The surface covered by the binder lay along the helices of bacterial small ribosomal subunit protein bS20. It presented aromatic side chains, chiefly tyrosines, among charged and small polar residues, and so offered opportunities for both packing and hydrogen bonding.

The target sequence was: MPNTRQAKKRMRRDAKRRLRNRYHLSRMRTYIKNFRRMIENGEIDKAKEYINEVISVIYHTAAKGVIHKNEAARRASRVYKLLNKALQQQQAQA

The binder was a nanobody (VHH) of 123 residues, which began as: EVQLVESGGGLVQPGGSLRLSCAASGFTFSLAIMYWVRQAPGKGLEWVSEIDSEGDFIKYADSVEGRFTISRDNAKNTLYLQMNSLRPEDTAVYYCAKFNGKIFPNYLGSLSRGQGTLVTVSS

Here is the predicted structure of the unmutated complex.
């Protein structure tokens, strides 16, 4: 029975970690989704301000150890690339 | 420029309640994640609570969960912290905060704060 006590401690720690990870992942995904929706709806001025909050959430998620720093960099790059593409399309239509 | 002005602090007996307010200007409040942080005498900054722009993601420090409630009114550019069942260990300067655009390994270092409002919980 010596492993049962350690196994129960590990189970409770892992459950707490999974709940914490789900919070951060869900928030990050929601912020990225909202940003894309702003771009799709033509709300480019709003998106230009909102991107700061998106980048913050991505890197906060990595700082908590929920995603790897390489994934955070990749997601941040994709978010900036999407904004830049939308700005180019906005200028071309002017 | 970003301005965050906290108010509502004071002296209260243990078990009492206070409601803190934070008036925000100089940025689009309705898009920002907002935070409450506190600093007890002689201690470092402690994260207390956070709320996303729409109020869909709210989180509390374990030490205050069930007693404190964060809320926001985006029409008034105001952040609130309702503090109930106050304890002497809640004594601190309370700060309203937002992300300052700079990424640091210590996330609290990435937040801009107001001047704070003092809460003293004492008999």
């Amino acid at each position: 029975m010596p492993n049962t006590r350690q196994a129960k401690k590990r189970m409770r720690r892992d459950a707490k970690r999974r709940l914490r990870n789900r919070y951060h992942l869900s928030r990050m995904r929601t912020y990225i989704k909202n940003f894309r929706r702003m771009i799709e709806n033509g709300e480019i001025d709003k998106a230009k301000e909102y991107i700061n909050e998106v980048i913050s959430v991505i890197y906060h998620t990595a700082a908590k150890g929920v995603i790897h720093k390489n994934e955070a960099a990749r997601r941040a790059s994709r978010v900036y690339k999407l904004l830049n593409k939308a700005l180019q399309q906005q200028q071309a239509q002017a | 420029e970003v301005q965050l002005v906290e108010s509502g602090g004071g002296l209260v007996q243990p078990g009492g309640s206070l409601r803190l307010s934070c008036a925000a200007s100089g940025f689009t409040f309705s898009l920002a994640i907002m935070y409450w942080v506190r600093q007890a005498p002689g201690k470092g900054l402690e994260w207390v609570s956070e709320i996303d722009s729409e109020g869909d993601f709210i989180k509390y420090a374990d030490s205050v969960e069930g007693r404190f409630t964060i809320s926001r009114d985006n029409a008034k550019n105001t952040l609130y912290l309702q503090m109930n069942s106050l304890r002497p260990e809640d004594t601190a300067v309370y700060y309203c905060a937002k992300f300052n655009g700079k990424i640091f390994p210590n996330y609290l270092g990435s937040l801009s704060r107001g001047q704070g409002t003092l809460v003293t919980v004492s008999s």

Residues are numbered sequentially along each chain, without an antibody numbering scheme. Nothing was measured in the laboratory: every structure was predicted, and every effect was judged from the computed interface.

In the starting model, the binder's first complementarity-determining region (CDR1) met target Tyr31 and the stretch from Lys46 to Glu53. CDR2 lay along the target helix between Tyr23 and Tyr31, while CDR3 reached target Ser56, Tyr59 and His60.

Introducing Phe99→Leu into CDR3 gave much looser predicted binding. The phenylalanine had rested against target Ser56, and with leucine in its place the binder could no longer be positioned reliably. Leucine is hydrophobic but smaller and lacks a flat face, which suggested that the site needed an aromatic ring. The starting design was retained.

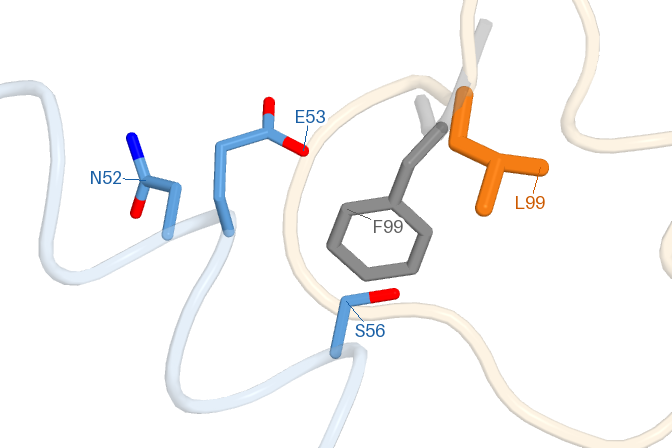
Binder Phe99→Leu is shown beside target Asn52, Glu53 and Ser56, with the old side chain in gray, the new one in orange and target residues in blue. Dashes in these pictures mark polar contacts in a single prediction; only those that persist from model to model count as bonds in the text.

The effect of Ala32→His, in CDR1, was to raise predicted affinity. Alanine had only grazed target Glu53, whereas histidine packed against it. The larger polar ring probably made better use of the space beside this acidic side chain. This became the best design so far, and His32 was carried forward.

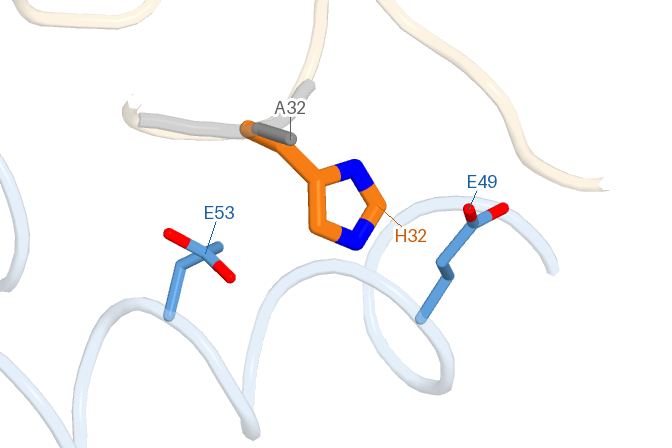
Binder Ala32→His is shown with target Glu49 and Glu53.

When Ile33→Lys was put into CDR1, modelled affinity fell sharply. Isoleucine had packed against target Tyr31 while its backbone formed a hydrogen bond to target Glu53; the variant had no dependable bound arrangement and was discarded. A likely explanation was that lysine replaced a compact hydrophobic contact with a flexible, charged chain that was costly to bury.

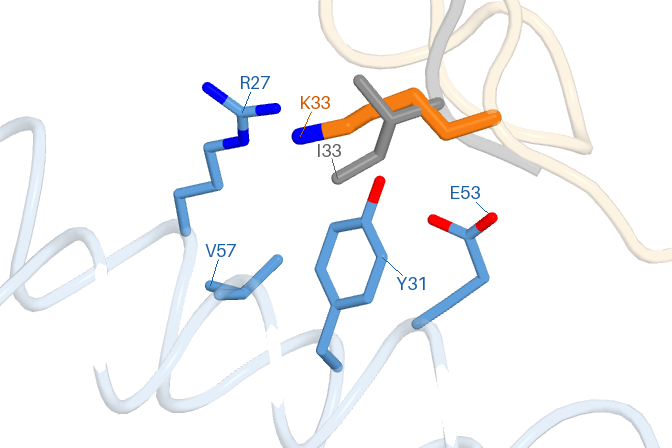
Binder Ile33→Lys is shown with target Arg27, Tyr31, Glu53 and Val57.

As far as predicted binding went, Thr28→Ala in CDR1 was neutral. Threonine had formed hydrogen bonds to target Glu49 through both its side chain and its backbone, and alanine kept the backbone bond. The hydroxyl therefore seemed to add little, perhaps because water could satisfy the glutamate equally well. The best design so far kept Thr28.

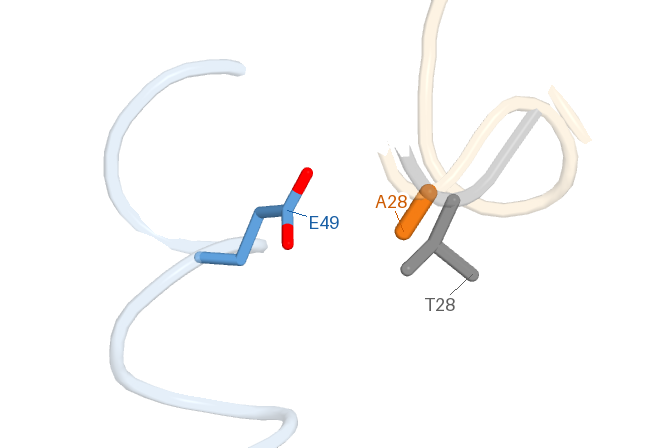
Binder Thr28→Ala is shown with target Glu49.

In CDR2, Phe57→Leu greatly lowered computed binding. The phenylalanine had spanned target Tyr23, Ser26, Arg27 and Thr30, a patch formed by neighbouring helical turns. With leucine, no convincing complex emerged, presumably because the branched side chain could not reproduce the fit of the phenyl ring. Phe57 was retained.

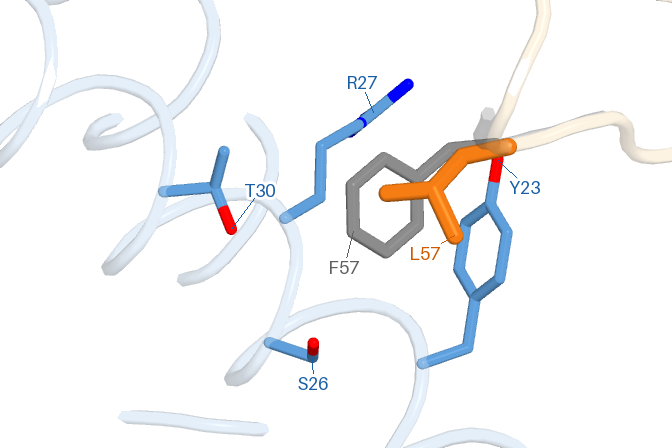
Binder Phe57→Leu is overlaid on the earlier design's pose, with target Tyr23, Ser26, Arg27 and Thr30.

The consequence of Asp52→Leu, also in CDR2, was severely weakened binding in the prediction. Aspartate had lain against target Tyr31, and its replacement left the binder's placement uncertain. Although leucine might seem a natural partner for an aromatic ring, the position may have required a small polar group, either to fit or to shape the loop. The substitution was dropped.

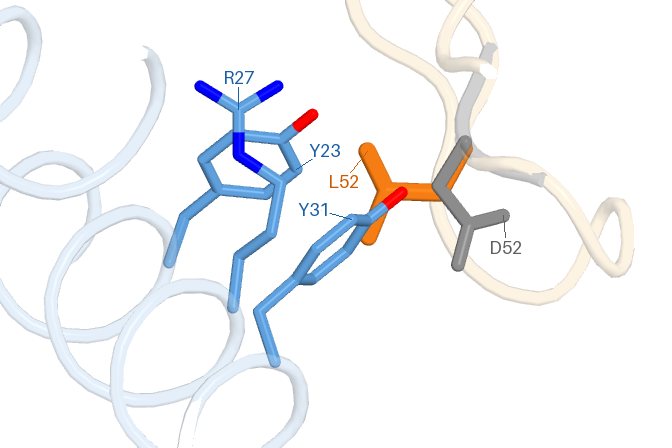
Binder Asp52→Leu is overlaid on the earlier design's pose, with target Tyr23, Arg27 and Tyr31.

Introducing Glu50→Tyr and Phe57→Val in CDR2, together with Phe104→Ser and Tyr107→Leu in CDR3, gave far looser predicted binding. Binder Glu50 had formed a salt bridge with target Arg27, Phe57 had covered the patch around that arginine, and Tyr107 had leaned on target His60. Binder Phe104 had made no consistent target contact. The variant could not be placed with confidence and was set aside. Losing a charge pair along with aromatic packing was a plausible cause, but the individual effects could not be separated.

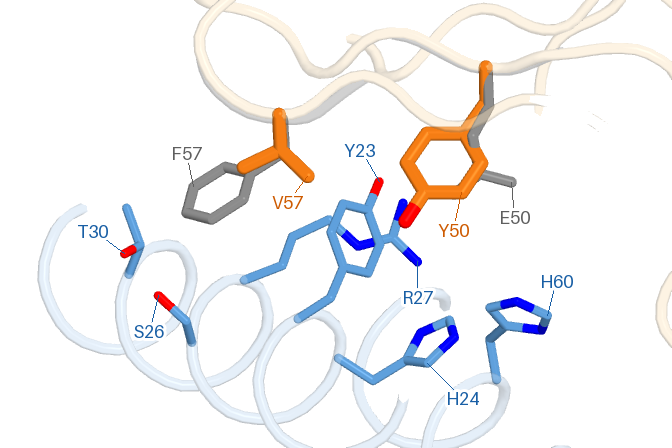
Binder Phe57→Val and Glu50→Tyr are overlaid on the earlier design's pose, with target Tyr23, His24, Ser26, Arg27, Thr30 and His60.

What Tyr35→Thr did in CDR1 was to lower predicted affinity steeply. The tyrosine had no persistent contact with the target, yet the threonine variant lacked a well-defined binding mode, so direct contacts did not explain the result. The ring may have supported the surrounding binder loops. Tyr35 stayed in place.

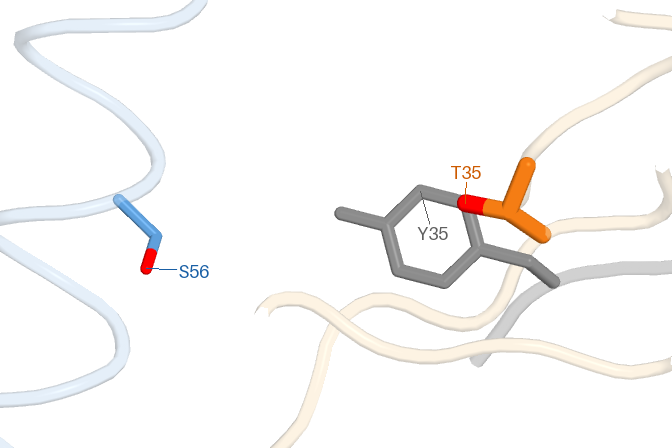
Binder Tyr35→Thr is shown with target Ser56.

When Tyr107→Phe was put into CDR3, modelled affinity rose. Both rings packed against target His60, so removing the hydroxyl preserved the contact and may have reduced the cost of shielding it from water. Elsewhere, binder Leu31 gained packing against target Lys46, and Asp62 in the binder framework gained a salt bridge with target Lys16; these shifts could also have contributed. Carrying His32 and Phe107, this became the best design so far.

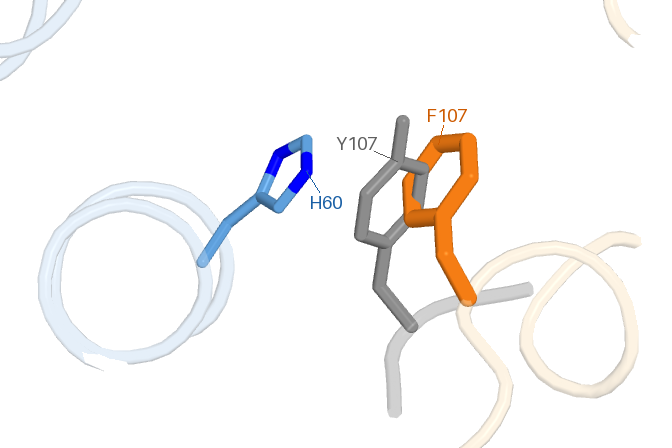
Binder Tyr107→Phe is shown with target His60.

The combination of His32→Ala in CDR1, Asp56→Asn in CDR2, and Asn100→Ser and Asn106→Asp in CDR3 was beneficial for predicted binding. In the preceding model, binder His32 had hydrogen-bonded to target Glu49 and Glu53 and packed against the latter, while the restored alanine merely brushed Glu53. The other substituted positions had no regular target contact before or after. The contacts thus did not account for the gain, and no single substitution could be credited, although histidine was evidently dispensable in this setting. All four substitutions were carried forward alongside Phe107.

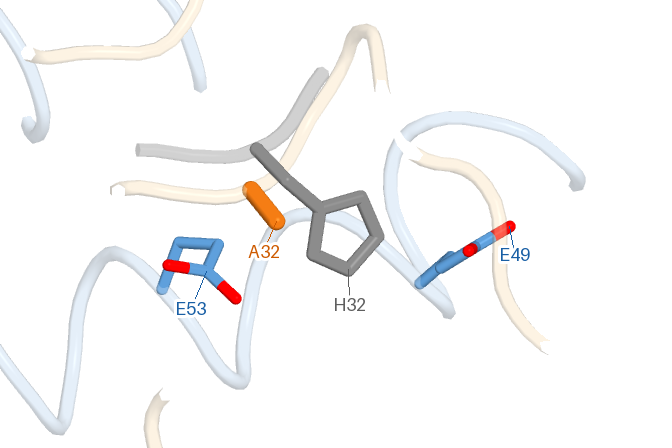
Binder His32→Ala is shown with target Glu49 and Glu53.

In this background, Glu54→Asp in CDR2 lowered computed binding. Neither side chain consistently touched the target, but hydrogen bonds were lost between binder Glu50 and target Tyr23, and between binder Ser53 and target Tyr31. Since the charge was unchanged, the shorter side chain may have altered the loop and displaced its neighbours. Glu54 was kept.

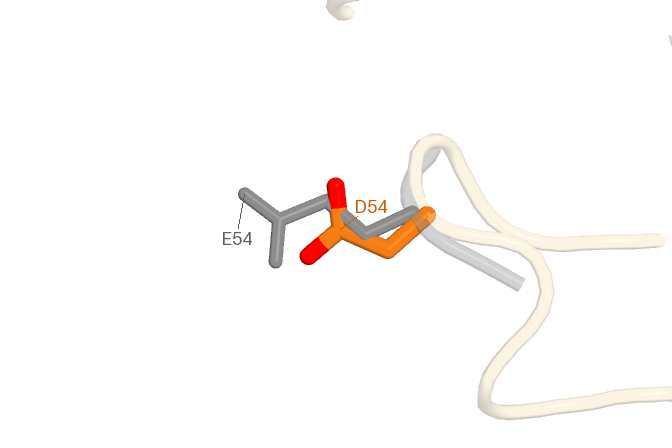
Binder Glu54→Asp is shown, with no target residue near enough to be drawn.

The joint consequence of Tyr35→Asp in CDR1, Ser53→Arg in CDR2, and Phe99→Pro and Ile103→Met in CDR3 was much weaker predicted binding. On the binder, Tyr35 had lightly touched target Ser56 and His60, and Ser53 had hydrogen-bonded to target Tyr31 through backbone and side chain. Binder Phe99 had packed against target Asn52 and Ser56, and binder Ile103 against target Tyr59. The variant yielded no reliable complex and was rejected. It removed the rings at binder positions 35 and 99, each already sensitive when changed alone, but a bulky arginine or a more flexible methionine could have added to the loss.

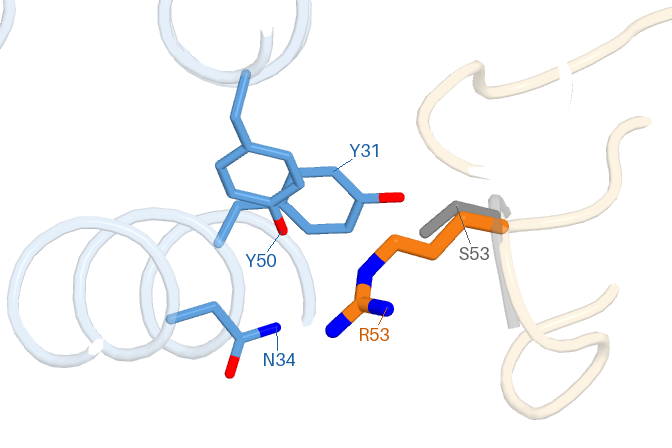
Binder Ser53→Arg is overlaid on the earlier design's pose, with target Tyr31, Asn34 and Tyr50.

Introducing Gly109→Ala into CDR3 gave tighter predicted binding. Neither residue made a sustained contact with the target, leaving no direct explanation at the interface. Alanine restricts the backbone more than glycine does, and may have steadied the loop in its bound shape. With Ala109 added, this became the best design so far.

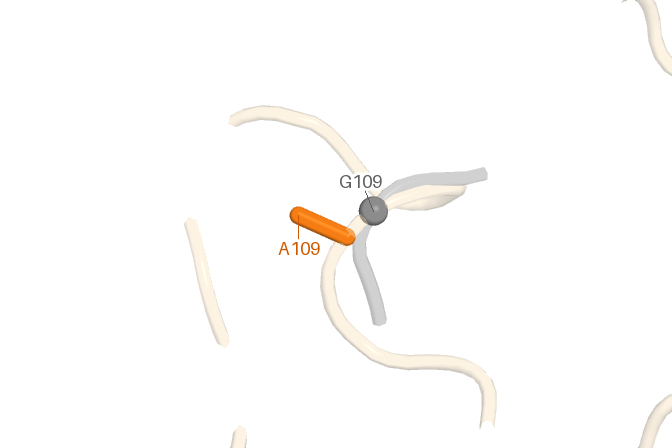
Binder Gly109→Ala is shown, with no target residue within drawing distance.

Together, Ile33→Asp and Tyr35→Ser in CDR1 and Phe57→Tyr and Lys59→Tyr in CDR2 lowered modelled affinity drastically. Beforehand, binder Ile33 had engaged target Tyr31 and Glu53, and binder Tyr35 had just reached target His60. Binder Phe57 had covered its patch from target Tyr23 to Thr30, with binder Lys59 also against that tyrosine. Afterwards the binding mode was unresolved, and the design was dropped. An aspartate near target Glu53 may have been repelled, but the combination could not establish this, nor show whether either new tyrosine would be tolerated alone.

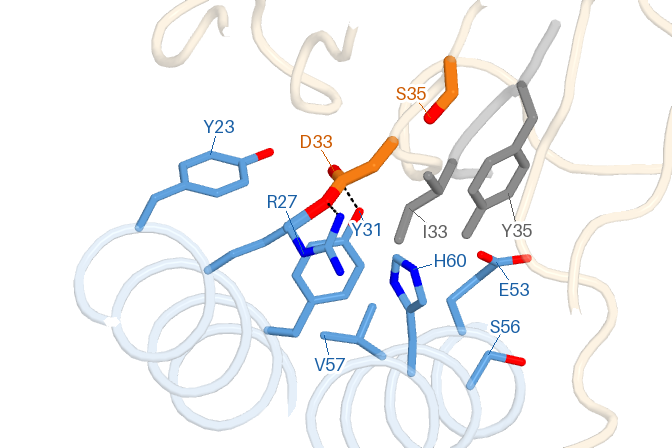
Binder Ile33→Asp and Tyr35→Ser are shown with target Tyr23, Arg27, Tyr31, Glu53, Ser56, Val57 and His60.

When Leu31→Trp was put into CDR1, predicted affinity fell by a wide margin. Leucine had packed against target Lys46 and Glu49, and tryptophan extended this to Met38 and Tyr50. Binder Ile33 also gained packing with target Val57, and binder Glu50 a hydrogen bond to target His60. However, Glu50 lost its hydrogen bond and packing with target Tyr23, and binder Phe99 lost its packing with target Asn52. The bulky indole appeared to gain local contact at the expense of the overall fit, and Leu31 was retained.

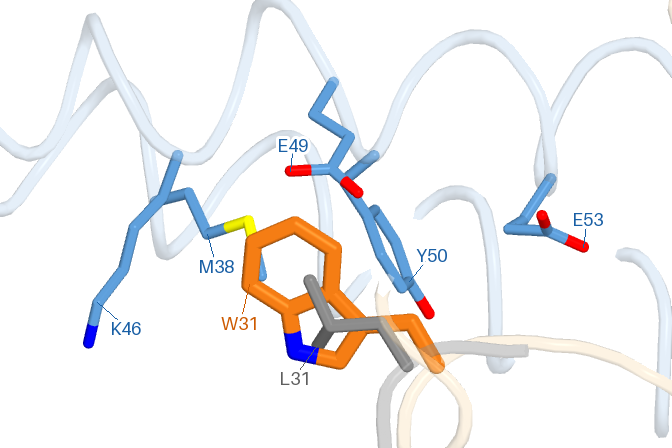
Binder Leu31→Trp is shown with target Met38, Lys46, Glu49, Tyr50 and Glu53.

As far as computed binding went, Phe99→Asp in CDR3 was highly detrimental. The ring had lain across target Asn52 and Ser56, whereas the aspartate variant had no trustworthy placement. The probable causes were the loss of aromatic surface and the arrival of a negative charge near target Glu53. The substitution was not kept.

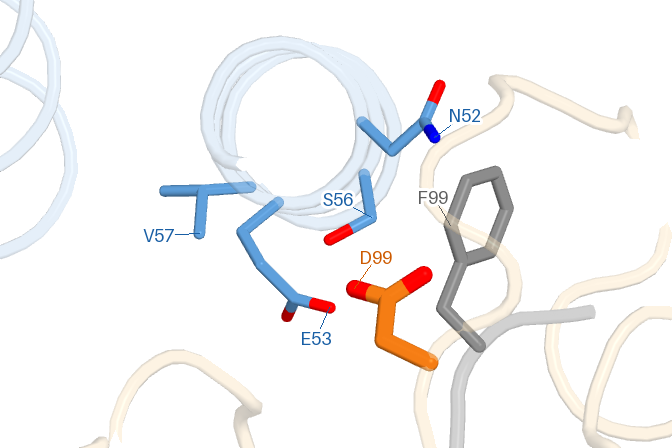
Binder Phe99→Asp is overlaid on the earlier design's pose, with target Asn52, Glu53, Ser56 and Val57.

At the same position, Phe99→Trp kept predicted binding about steady. Tryptophan maintained the packing against target Asn52 and Ser56 and also reached Ile55. Meanwhile, binder Thr28 lost its backbone hydrogen bond to target Glu49, and binder Leu31 its packing with target Lys46. The larger aromatic ring seemed to be accommodated, with gains and losses roughly cancelling, and the best design so far kept Phe99.

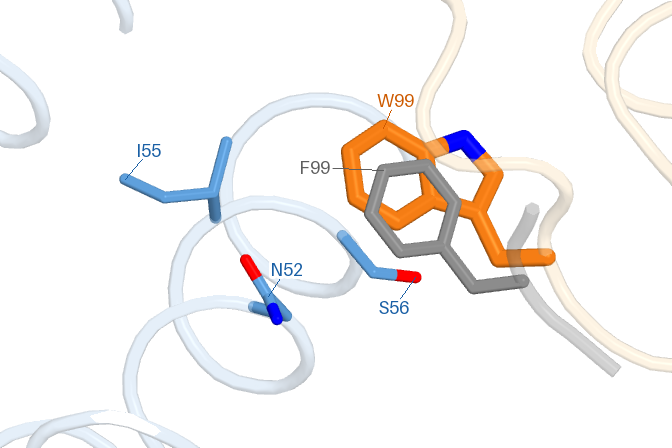
Binder Phe99→Trp is shown with target Asn52, Ile55 and Ser56.

The best design overall was the one produced by Gly109→Ala. It differed from the start by Asp56→Asn, Asn100→Ser, Asn106→Asp, Tyr107→Phe and Gly109→Ala, had a confidently modelled interface, and was predicted to bind far better.

Its sequence was: EVQLVESGGGLVQPGGSLRLSCAASGFTFSLAIMYWVRQAPGKGLEWVSEIDSEGNFIKYADSVEGRFTISRDNAKNTLYLQMNSLRPEDTAVYYCAKFSGKIFPDFLASLSRGQGTLVTVSS

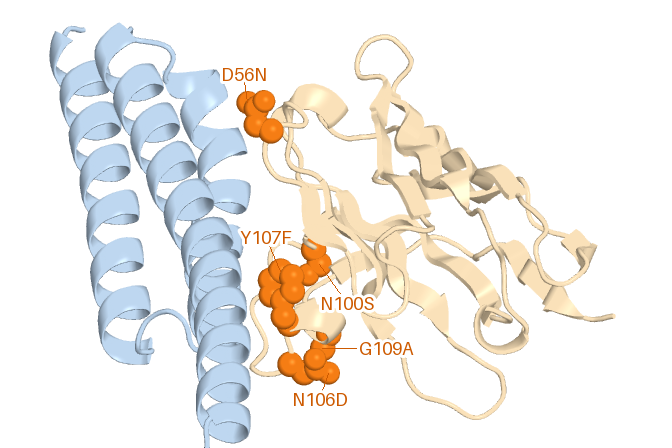
The whole final complex is shown with the target in pale blue, the binder in pale orange and the side chains that differ from the start as orange spheres.

Taken together, the predictions favored a binder that laid aromatic rings against the target helices: Phe57 across the patch from target Tyr23 to Thr30, phenylalanine or tryptophan at position 99 over target Asn52 and Ser56, and phenylalanine in preference to tyrosine at position 107 against target His60. Around target Tyr31, they favored the binder's hydrophobic Ile33 and small, polar Asp52. The best model also paired binder Glu50 with target Arg27 and Tyr23, Ser53 with target Tyr31, Lys59 with target Tyr23, Asp62 with target Lys16, and Ile103 with target Ile55 and Tyr59, although none of these was tested alone. The hydroxyl of binder Thr28 appeared optional.

Among binder residues with little or no target contact, the predictions favored keeping Tyr35 and Glu54, placing alanine at position 109, and adopting Asn56, Ser100 and Asp106 as a group with Ala32. They disfavored leucine at positions 52 and 57, non-aromatic replacements at 99, a charge at 33 and the bulk of tryptophan at 31, where a larger local contact came with much weaker predicted binding.